# Improving a three-helix minibinder against a beta/gamma crystallin

The target is a beta/gamma crystallin from Actinomycetes, possibly a single domain of the protein. The binder is an 81-residue minibinder, improved by trying substitutions on the best design so far, called the reference. All structures and effects described here come from computation; none has been measured in an experiment.

Target sequence: MRRTATALGCLALATALPVASAAPAQAAQGTLTVGFQRFENPSGCYTASLWPMSVQNDADTRAVVYSGPDCTGEQVGVVEPGESGVFEFGTSVRID

Starting design: SDEIEKLIEELLEEIRRDDDDDVESVMKLHKKLNELRRIVREEEDSEDEEKRKKLRRMFRKAFKAFSKKMLKVIRKQAEAQ

Predicted starting complex, target first:
Amino acid sequence: MRRTATALGCLALATALPVASAAPAQAAQGTLTVGFQRFENPSGCYTASLWPMSVQNDADTRAVVYSGPDCTGEQVGVVEPGESGVFEFGTSVRID
Amino acid sequence: SDEIEKLIEELLEEIRRDDDDDVESVMKLHKKLNELRRIVREEEDSEDEEKRKKLRRMFRKAFKAFSKKMLKVIRKQAEAQ
Repeated sequence: MRRTATALGCLALATALPVASAAPAQAAQGTLTVGFQRFENPSGCYTASLWPMSVQNDADTRAVVYSGPDCTGEQVGVVEPGESGVFEFGTSVRID
Repeated sequence: SDEIEKLIEELLEEIRRDDDDDVESVMKLHKKLNELRRIVREEEDSEDEEKRKKLRRMFRKAFKAFSKKMLKVIRKQAEAQ
């Protein structure tokens, strides 16, 4: 979906179109590193290409590790903000 | 078996002795860990419960040592960028 921003400056009392620039707040802020791949302001699901999967969470929300690809299967771990882990049975990680 | 145990102990010692914290070193150890993973999994179908438990414990020790090294290398790569 395309982001739509309504640009407006409030000029005078006579006529003003409000400028509402709402940034979507659905992405984490910071960096998620999965293996040797870095994802800035990550959102969604990231599937590792190599076993074992490593996760370094330098973002501001928790990352949830799943046993299957594309965040399917069972939850096998959680990586809190500022933490890291290596997951013997992890295949993908989701961060919102 | 004693041969699988020796392989696991040799890998653990190689990981602990390795002082190169670079991607090439980690990928070399990774290949060996992957091979051992397959071998230990084949033994999980063994009828010998004590052998299965011992191999799992030994493999987990090697896996934890590898994981520490992997994370150290990844952190170094991130800091170099």

The starting design lays helices 2 and 3 across strands and loops of the target. From helix 2, His30 hydrogen-bonds to the backbone of target Trp51, while Leu33, Asn34 and Arg37 pack against that same residue. Val23 covers target Phe36. From helix 3, Phe63 spans target Trp51, Pro52 and Glu88, Phe66 sits on Pro52, Ser67 on Val86, Met70 on Ser54, Leu71 on Ser84, Gly85 and Val86, and Ile74 on Gly35 and Phe36. Binder Gln81, near the end of the chain, rests on target Arg38.

## 1. Asn34Lys + Phe63Gln + Phe66Ser

Asn34Lys + Phe63Gln + Phe66Ser brings a large predicted loss, so the starting design remains the reference. In that reference, Asn34 touches target Trp51, Phe63 covers Trp51, Pro52 and Glu88, and Phe66 lies on Pro52. The model does not place the new side chains reliably, so their contacts cannot be read. Replacing two aromatic rings with polar groups probably removes useful nonpolar contact, but the three substitutions are not separated.

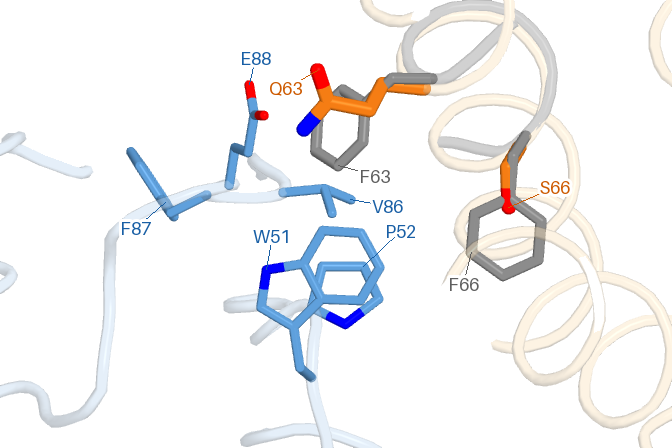
Phe63Gln and Phe66Ser, laid onto the earlier design's pose near target Trp51, Pro52 and Glu88, with the old side chains gray, the new ones orange and the target blue. The close-ups each come from a single predicted structure, whose polar contacts are dashed; only those that persist from model to model count as bonds in the text.

## 2. Asn34Val + Glu43Ala + Met70Gln

With Asn34Val + Glu43Ala + Met70Gln, the modelled interaction gets much weaker, and the reference is unchanged. Val34 still packs against target Trp51, and residue 43 has no steady contact with the target before or after. The visible difference is at position 70: Met70 rests on target Ser54, whereas Gln70 makes only marginal contact with Pro52, Ser54 and Val86. That weaker contact may contribute, though the combination does not show which substitution matters.

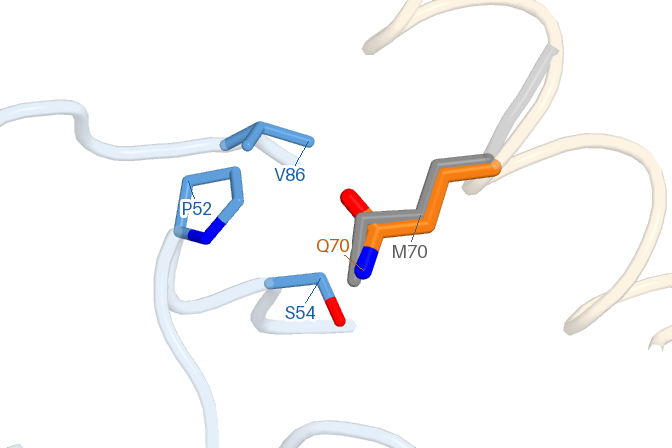
Met70Gln beside target Pro52, Ser54 and Val86.

## 3. Leu71Met

Leu71Met produces a large predicted loss and is not kept. Leu71 of the reference touches target Ser84, Gly85 and Val86; Met71 keeps only Val86. Elsewhere, binder Ile74 loses its contact with target Gly35, while binder Phe59 gains one with Trp51. The likeliest reading is that the longer, more flexible methionine fills this spot less well in this design, and the new contact at Trp51 does not make up for it.

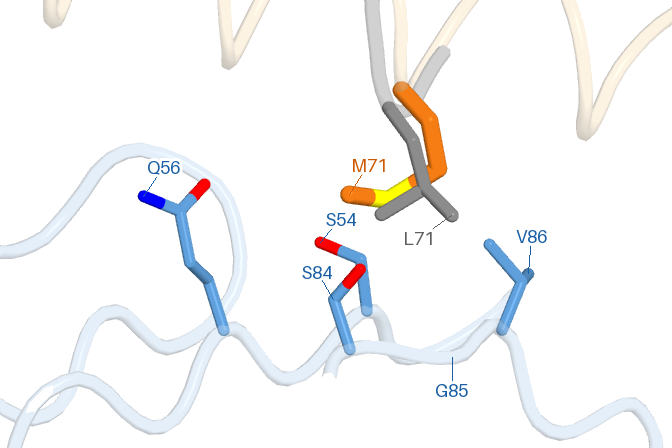
Leu71Met near target Ser84, Gly85 and Val86.

## 4. Phe59Tyr

Phe59Tyr also weakens the modelled interaction greatly, leaving the reference as it was. Phe59 lies at the edge of the interface, with slight contact to target Trp51 and Glu88. Tyr59 adds a hydroxyl, which forms a hydrogen bond with Glu88, and the ring now packs there too. Binder His30, Met70 and Gln77 gain contacts with target Trp51, Pro52 and Phe36 respectively. These contacts look favorable and do not explain the loss: a new hydrogen bond is no guarantee of a better prediction.

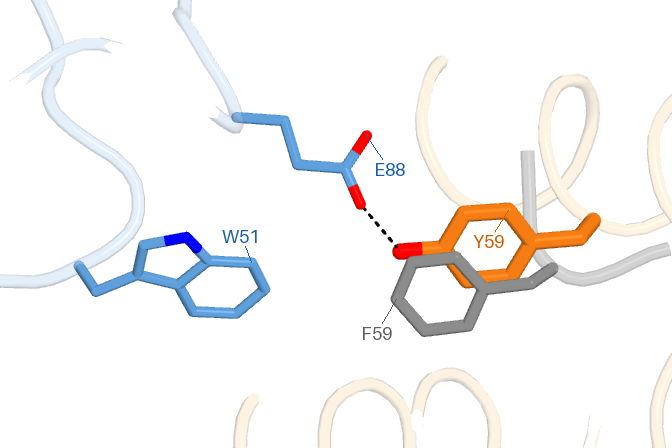
Phe59Tyr beside target Trp51 and Glu88.

## 5. Arg37Tyr + Arg41Ile + Leu71Val

A large predicted loss follows Arg37Tyr + Arg41Ile + Leu71Val, and the reference stands. Before the change, Arg37 packs along target Trp51, Arg41 has no steady contact, and Leu71 covers target Ser84, Gly85 and Val86. None of the three new side chains is placed with confidence, so there is no dependable new interface to compare. The substitutions remove two positive charges and shorten a nonpolar side chain, but their separate effects are unknown.

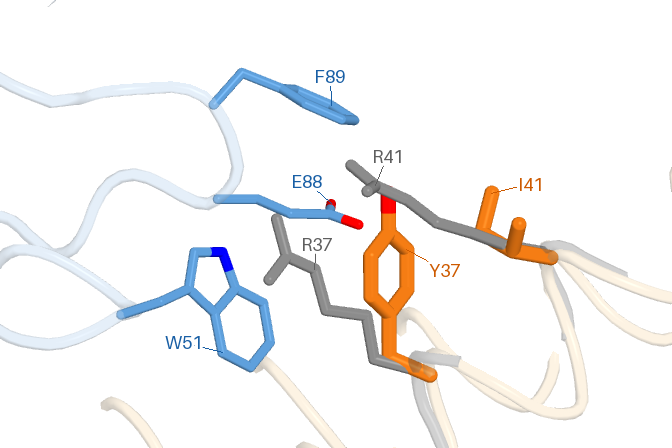
Arg37Tyr and Arg41Ile, laid onto the earlier design's pose near target Trp51, Glu88 and Phe89.

## 6. His30Asn

His30Asn gives a clear predicted gain, and it is carried forward into the new reference. Both side chains hydrogen-bond to the backbone of target Trp51, so the main contact at position 30 survives the change. Around it, the side chain of binder Asn34 gains its own hydrogen bond to the Trp51 backbone, and binder Phe59 now packs on Trp51. A plausible reason is that the smaller, still polar asparagine keeps the hydrogen bond while letting its neighbors settle more closely around the tryptophan.

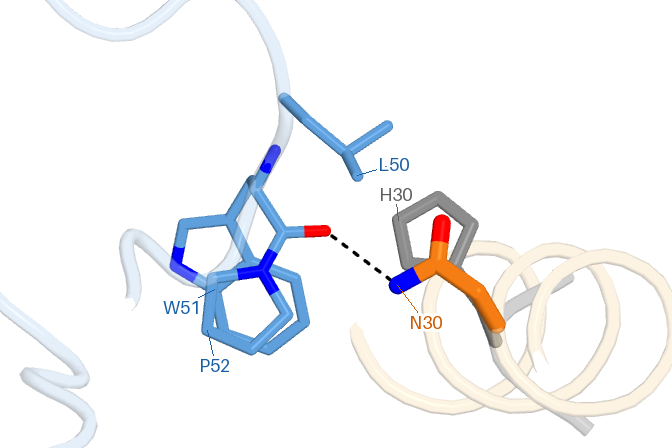
His30Asn near target Leu50, Trp51 and Pro52.

## 7. Leu33Arg + Phe66Val + Gln77Asp

Leu33Arg + Phe66Val + Gln77Asp makes the modelled interaction much weaker, so the His30Asn design remains the reference. Leu33 packs on target Trp51, but Arg33 sits on Pro52 instead. Phe66 covers Pro52, while the smaller Val66 has no steady contact. Asp77 gains contact with target Phe36, and binder Arg37 forms a salt bridge with target Glu88. Against that, binder Asn34 loses its hydrogen bond to Trp51, Phe59 its packing there, and Met70 its contact with Ser54. The lost nonpolar contact probably outweighs the new charge pairing, though no single substitution can be blamed.

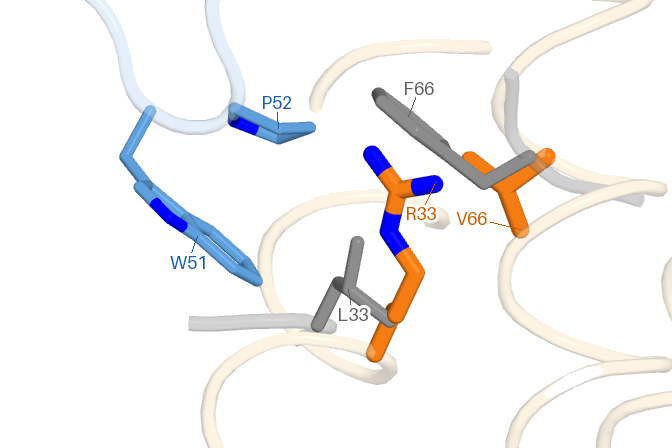
Leu33Arg and Phe66Val near target Trp51 and Pro52.

## 8. Ser67Ala

Ser67Ala leaves the prediction essentially level, and the reference keeps its serine. This position on helix 3 faces target Val86, and both side chains pack against it. Since the substitution removes only a hydroxyl, that group seems to contribute little next to a nonpolar valine.

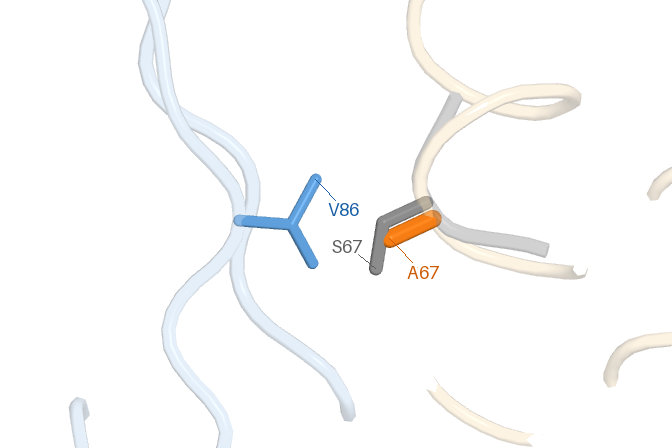
Ser67Ala against target Val86.

## 9. Leu71Phe

Leu71Phe causes a large predicted loss and is set aside. Leu71 reaches target Ser84, Gly85 and Val86, but Phe71 keeps only the contact with Ser84. The bulkier aromatic ring probably does not fit the space that leucine fills, so greater size brings less contact here.

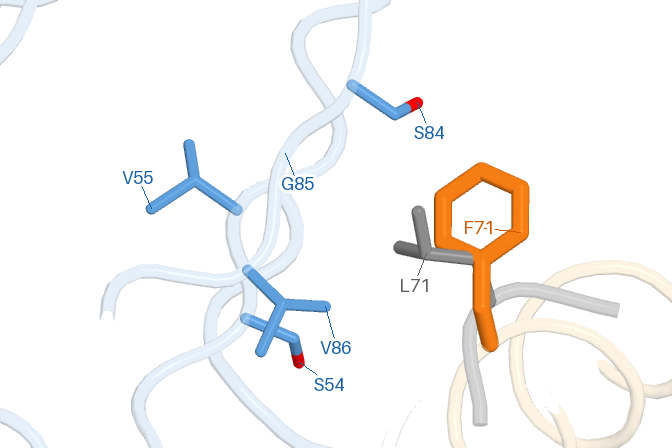
Leu71Phe near target Ser84, Gly85 and Val86.

## 10. Ser67Thr

For Ser67Thr, the modelled interaction again gets much weaker, and the reference does not change. Ser67 packs on target Val86; Thr67 contacts Pro52 instead. Some contacts appear elsewhere: binder Met27 with target Phe36, Asn30 with Leu50, and a hydrogen bond between Gln81 and Arg38. But binder Asn34 loses both its packing and its hydrogen bond at Trp51, and Met70 leaves Ser54. Threonine's extra methyl group may be too much bulk for this close spot.

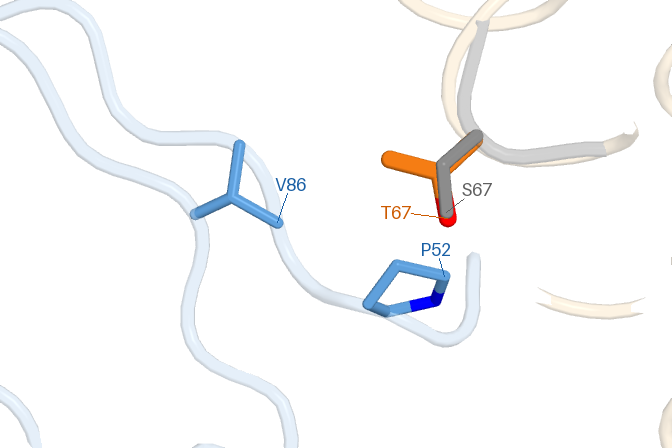
Ser67Thr near target Pro52 and Val86, with the old binder laid onto the new pose.

## 11. Arg37Glu + Phe59Tyr + Met70Val

Arg37Glu + Phe59Tyr + Met70Val brings a large predicted loss, and none of it is kept. Glu37 still packs on target Trp51, as Arg37 does. Phe59 packs on Trp51 in the reference, but Tyr59 makes only slight contact with Trp51 and Glu88. Met70 rests on Ser54, while Val70 has only faint contact with Phe36, Ser54 and Val86. New contacts from binder Leu33 to Pro52 and Ile74 to Thr33 do not rescue the design. Valine's shorter reach may be part of the problem, but the three effects cannot be separated.

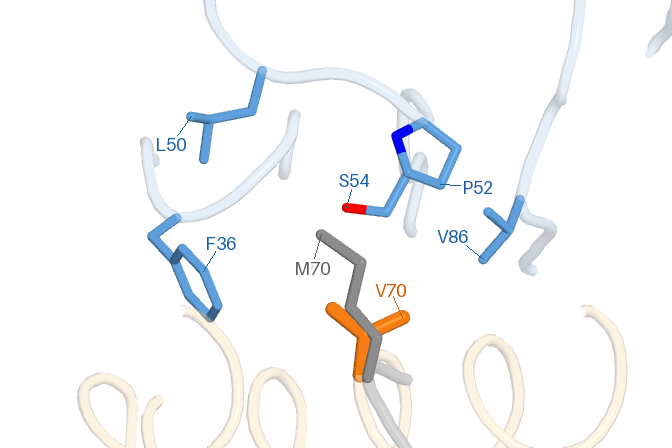
Met70Val near target Phe36, Ser54 and Val86.

## 12. Asn30Leu + Leu33Met + Ser67Tyr

Asn30Leu + Leu33Met + Ser67Tyr is predicted to be far worse, so the reference holds. There, Asn30 hydrogen-bonds to the backbone of target Trp51, Leu33 packs on the same residue, and Ser67 lies against Val86. The modelled positions of the replacements are too uncertain to interpret. Leucine cannot make the hydrogen bond that the asparagine side chain provides, which may matter, but the combination leaves the cause open.

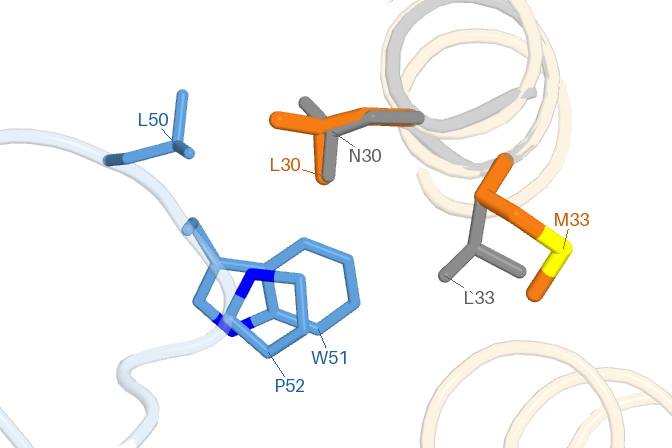
Asn30Leu and Leu33Met, laid onto the earlier design's pose near target Leu50, Trp51 and Pro52.

## 13. Leu33Tyr

Leu33Tyr results in a large predicted loss and is not carried forward. Leu33 packs on target Trp51, but Tyr33 shifts to Pro52. Binder Phe59 and Phe63 also lose their contacts with Trp51, while Met70 gains Leu50 and Pro52. The loss probably reflects this retreat from Trp51, a large aromatic surface that the reference covers from several sides.

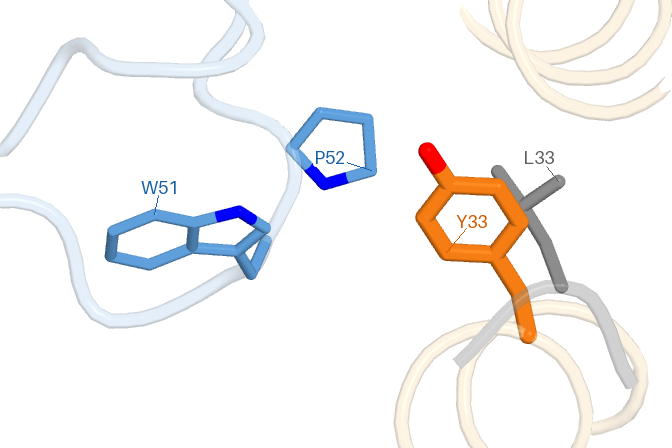
Leu33Tyr near target Trp51 and Pro52.

## 14. Val26Phe + Leu33Phe + Ala78Leu

Val26Phe + Leu33Phe + Ala78Leu yields a clear predicted gain, and all three substitutions enter the new reference. Val26 only grazes target Phe36, whereas Phe26 packs on it. Phe33 keeps the contact that Leu33 makes with Trp51. Ala78 has slight contact with Arg38 and Gln56, while Leu78 packs on Thr33. Binder Met70 also gains Pro52 and Gln77 gains Phe36; Asn34 loses its packing on Trp51. The larger nonpolar side chains probably bury more surface, but the gain belongs to the set, not to any one member.

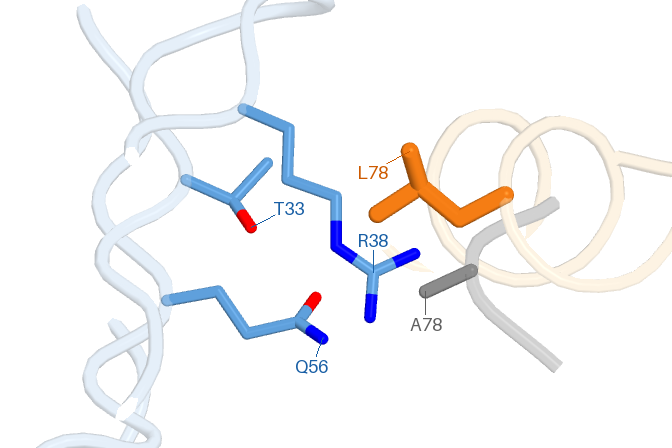
Ala78Leu near target Thr33, Arg38 and Gln56.

## 15. Leu71Met

Leu71Met, now tested in the new reference, makes no real difference to the prediction and is not adopted. Leu71 here packs on target Ser84 and Val86. Met71 keeps Val86 and exchanges Ser84 for Gln56. The same substitution was costly in the starting design, so its effect appears to depend on the surrounding interface; here one contact seems to replace another.

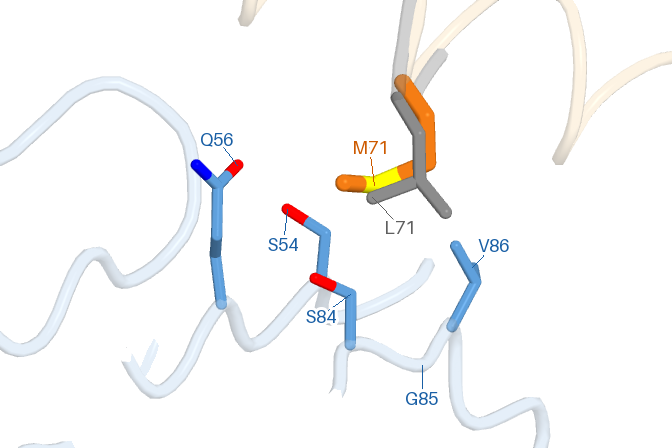
Leu71Met near target Gln56, Ser84 and Val86.

## 16. Leu12Ala + Asn34Val + Leu71Met

Leu12Ala + Asn34Val + Leu71Met is predicted to perform about as well as the reference, which stays in place. Residue 12, on helix 1, has no steady target contact with either side chain. Asn34 hydrogen-bonds to the backbone of target Trp51; Val34 gives that up but packs on the same residue. Met71 again touches Gln56 and Val86. Nonpolar packing may offset the lost hydrogen bond at position 34, although small opposing effects could be hidden in the combination.

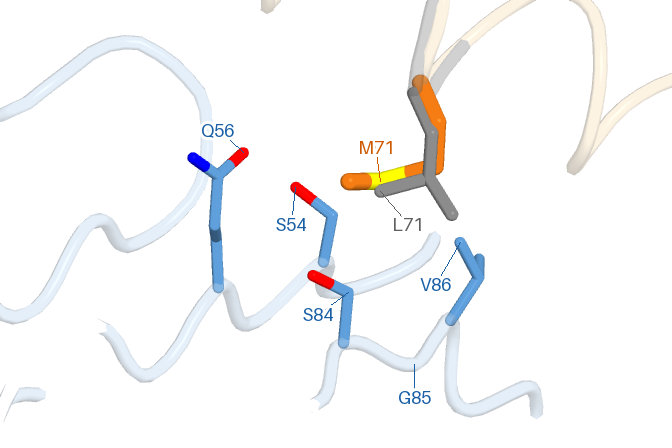
Leu71Met, from the triple substitution, near target Gln56, Ser84 and Val86.

## 17. Met70Gln

Met70Gln leaves the predicted strength nearly unchanged, and methionine stays in the reference. Met70 packs on target Pro52 and Ser54. Gln70 remains against Ser54, and its side chain hydrogen-bonds to the backbone of Pro52. That polar contact probably compensates for the lost nonpolar one.

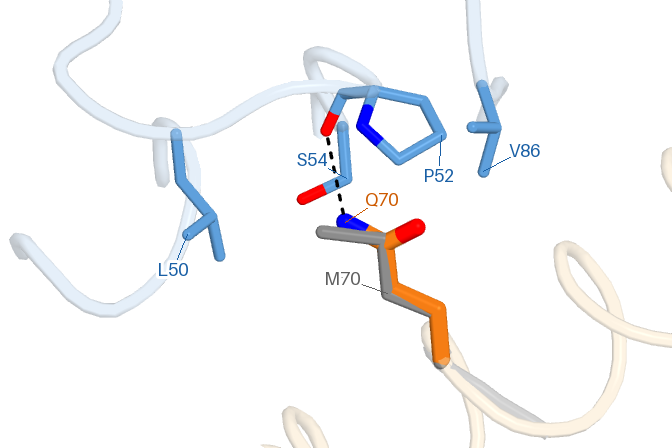
Met70Gln near target Pro52 and Ser54.

## 18. Phe63Val

Phe63Val sharply weakens the modelled interaction, so the reference keeps phenylalanine. Phe63 spans target Trp51, Pro52, Val86 and Glu88, but Val63 retains only Glu88. Binder Leu71 also loses Ser84, while Leu78 gains Arg38. Valine is probably too small to bridge the surface that the aromatic ring covers.

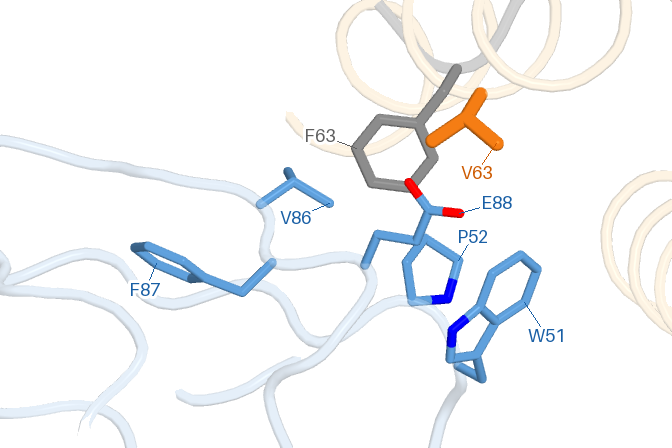
Phe63Val near target Trp51, Pro52, Val86 and Glu88.

## 19. Gln77Ala

Gln77Ala is predicted to be about equal to the reference and is not carried forward. Both side chains pack on target Phe36. The polar end of glutamine therefore seems to add little here.

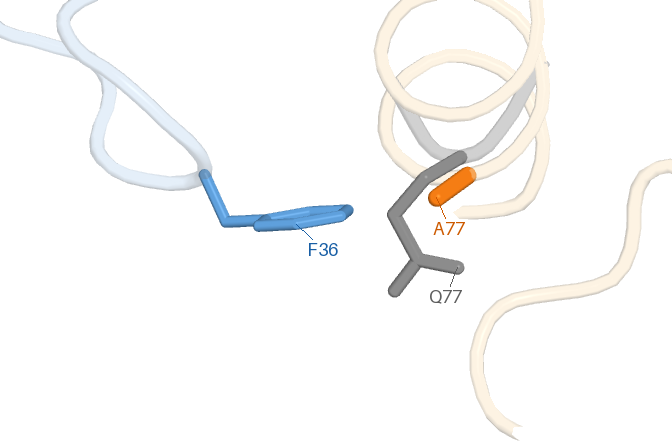
Gln77Ala against target Phe36.

## The best design

The best design overall carries His30Asn + Val26Phe + Leu33Phe + Ala78Leu, and its predicted gain over the starting design is large.

Best design: SDEIEKLIEELLEEIRRDDDDDVESFMKLNKKFNELRRIVREEEDSEDEEKRKKLRRMFRKAFKAFSKKMLKVIRKQLEAQ

Its modelled interface is confident. Asn30 and Asn34 hydrogen-bond to the backbone of target Trp51, with Phe33, Arg37 and Phe63 packed around that residue. Val23, Phe26, Val73, Ile74 and Gln77 gather on target Phe36. Binder Arg56 and Arg60 form salt bridges with target Glu88.

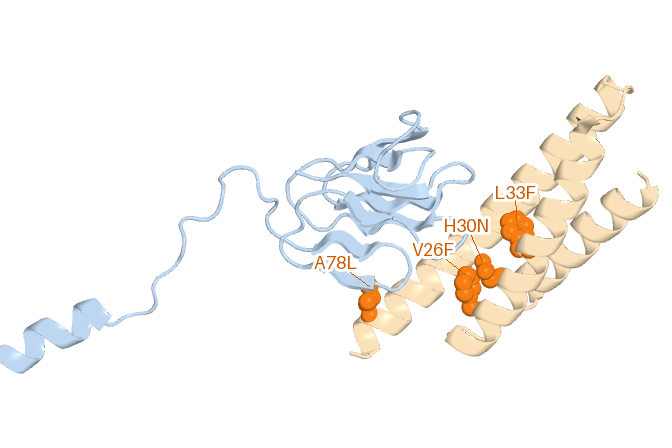
The whole complex, with the target pale blue, the binder pale orange and the side chains that differ from the starting design as orange spheres.

## What this target wants from a binder

The predictions favor a binder that surrounds target Trp51 with both nonpolar and polar contacts. Position 33 wants a nonpolar side chain that stays on the tryptophan: leucine and phenylalanine both do so, while tyrosine moves away and does badly. Position 30 favors a compact side chain that can hydrogen-bond to the Trp51 backbone, with asparagine predicted to beat histidine. Position 34 looks more tolerant, since valine appears in a combination that holds level.

On helix 3, position 63 needs a broad aromatic ring; valine there is costly. Phenylalanine at 66 covers target Pro52, but it was replaced only in combinations, so its importance is less certain. Position 67, facing Val86, favors something small: serine and alanine are equivalent, and threonine is much worse. Position 71 suits leucine, rejects phenylalanine, and accepts methionine only in the improved interface. Position 70 can be methionine or glutamine in that same setting.

Around target Phe36 and Thr33, larger nonpolar side chains at 26 and 78 look promising, though they were tested only together with Leu33Phe. Position 77 tolerates alanine. Near target Glu88, positive charges at 56 and 60 suit the site, but neither was varied. Phe59 is best left alone, because tyrosine is predicted to do poorly there despite its added hydrogen bond. The main things to avoid are extra bulk at 67, an aromatic ring at 71, and any change that pulls position 33 or 63 away from Trp51.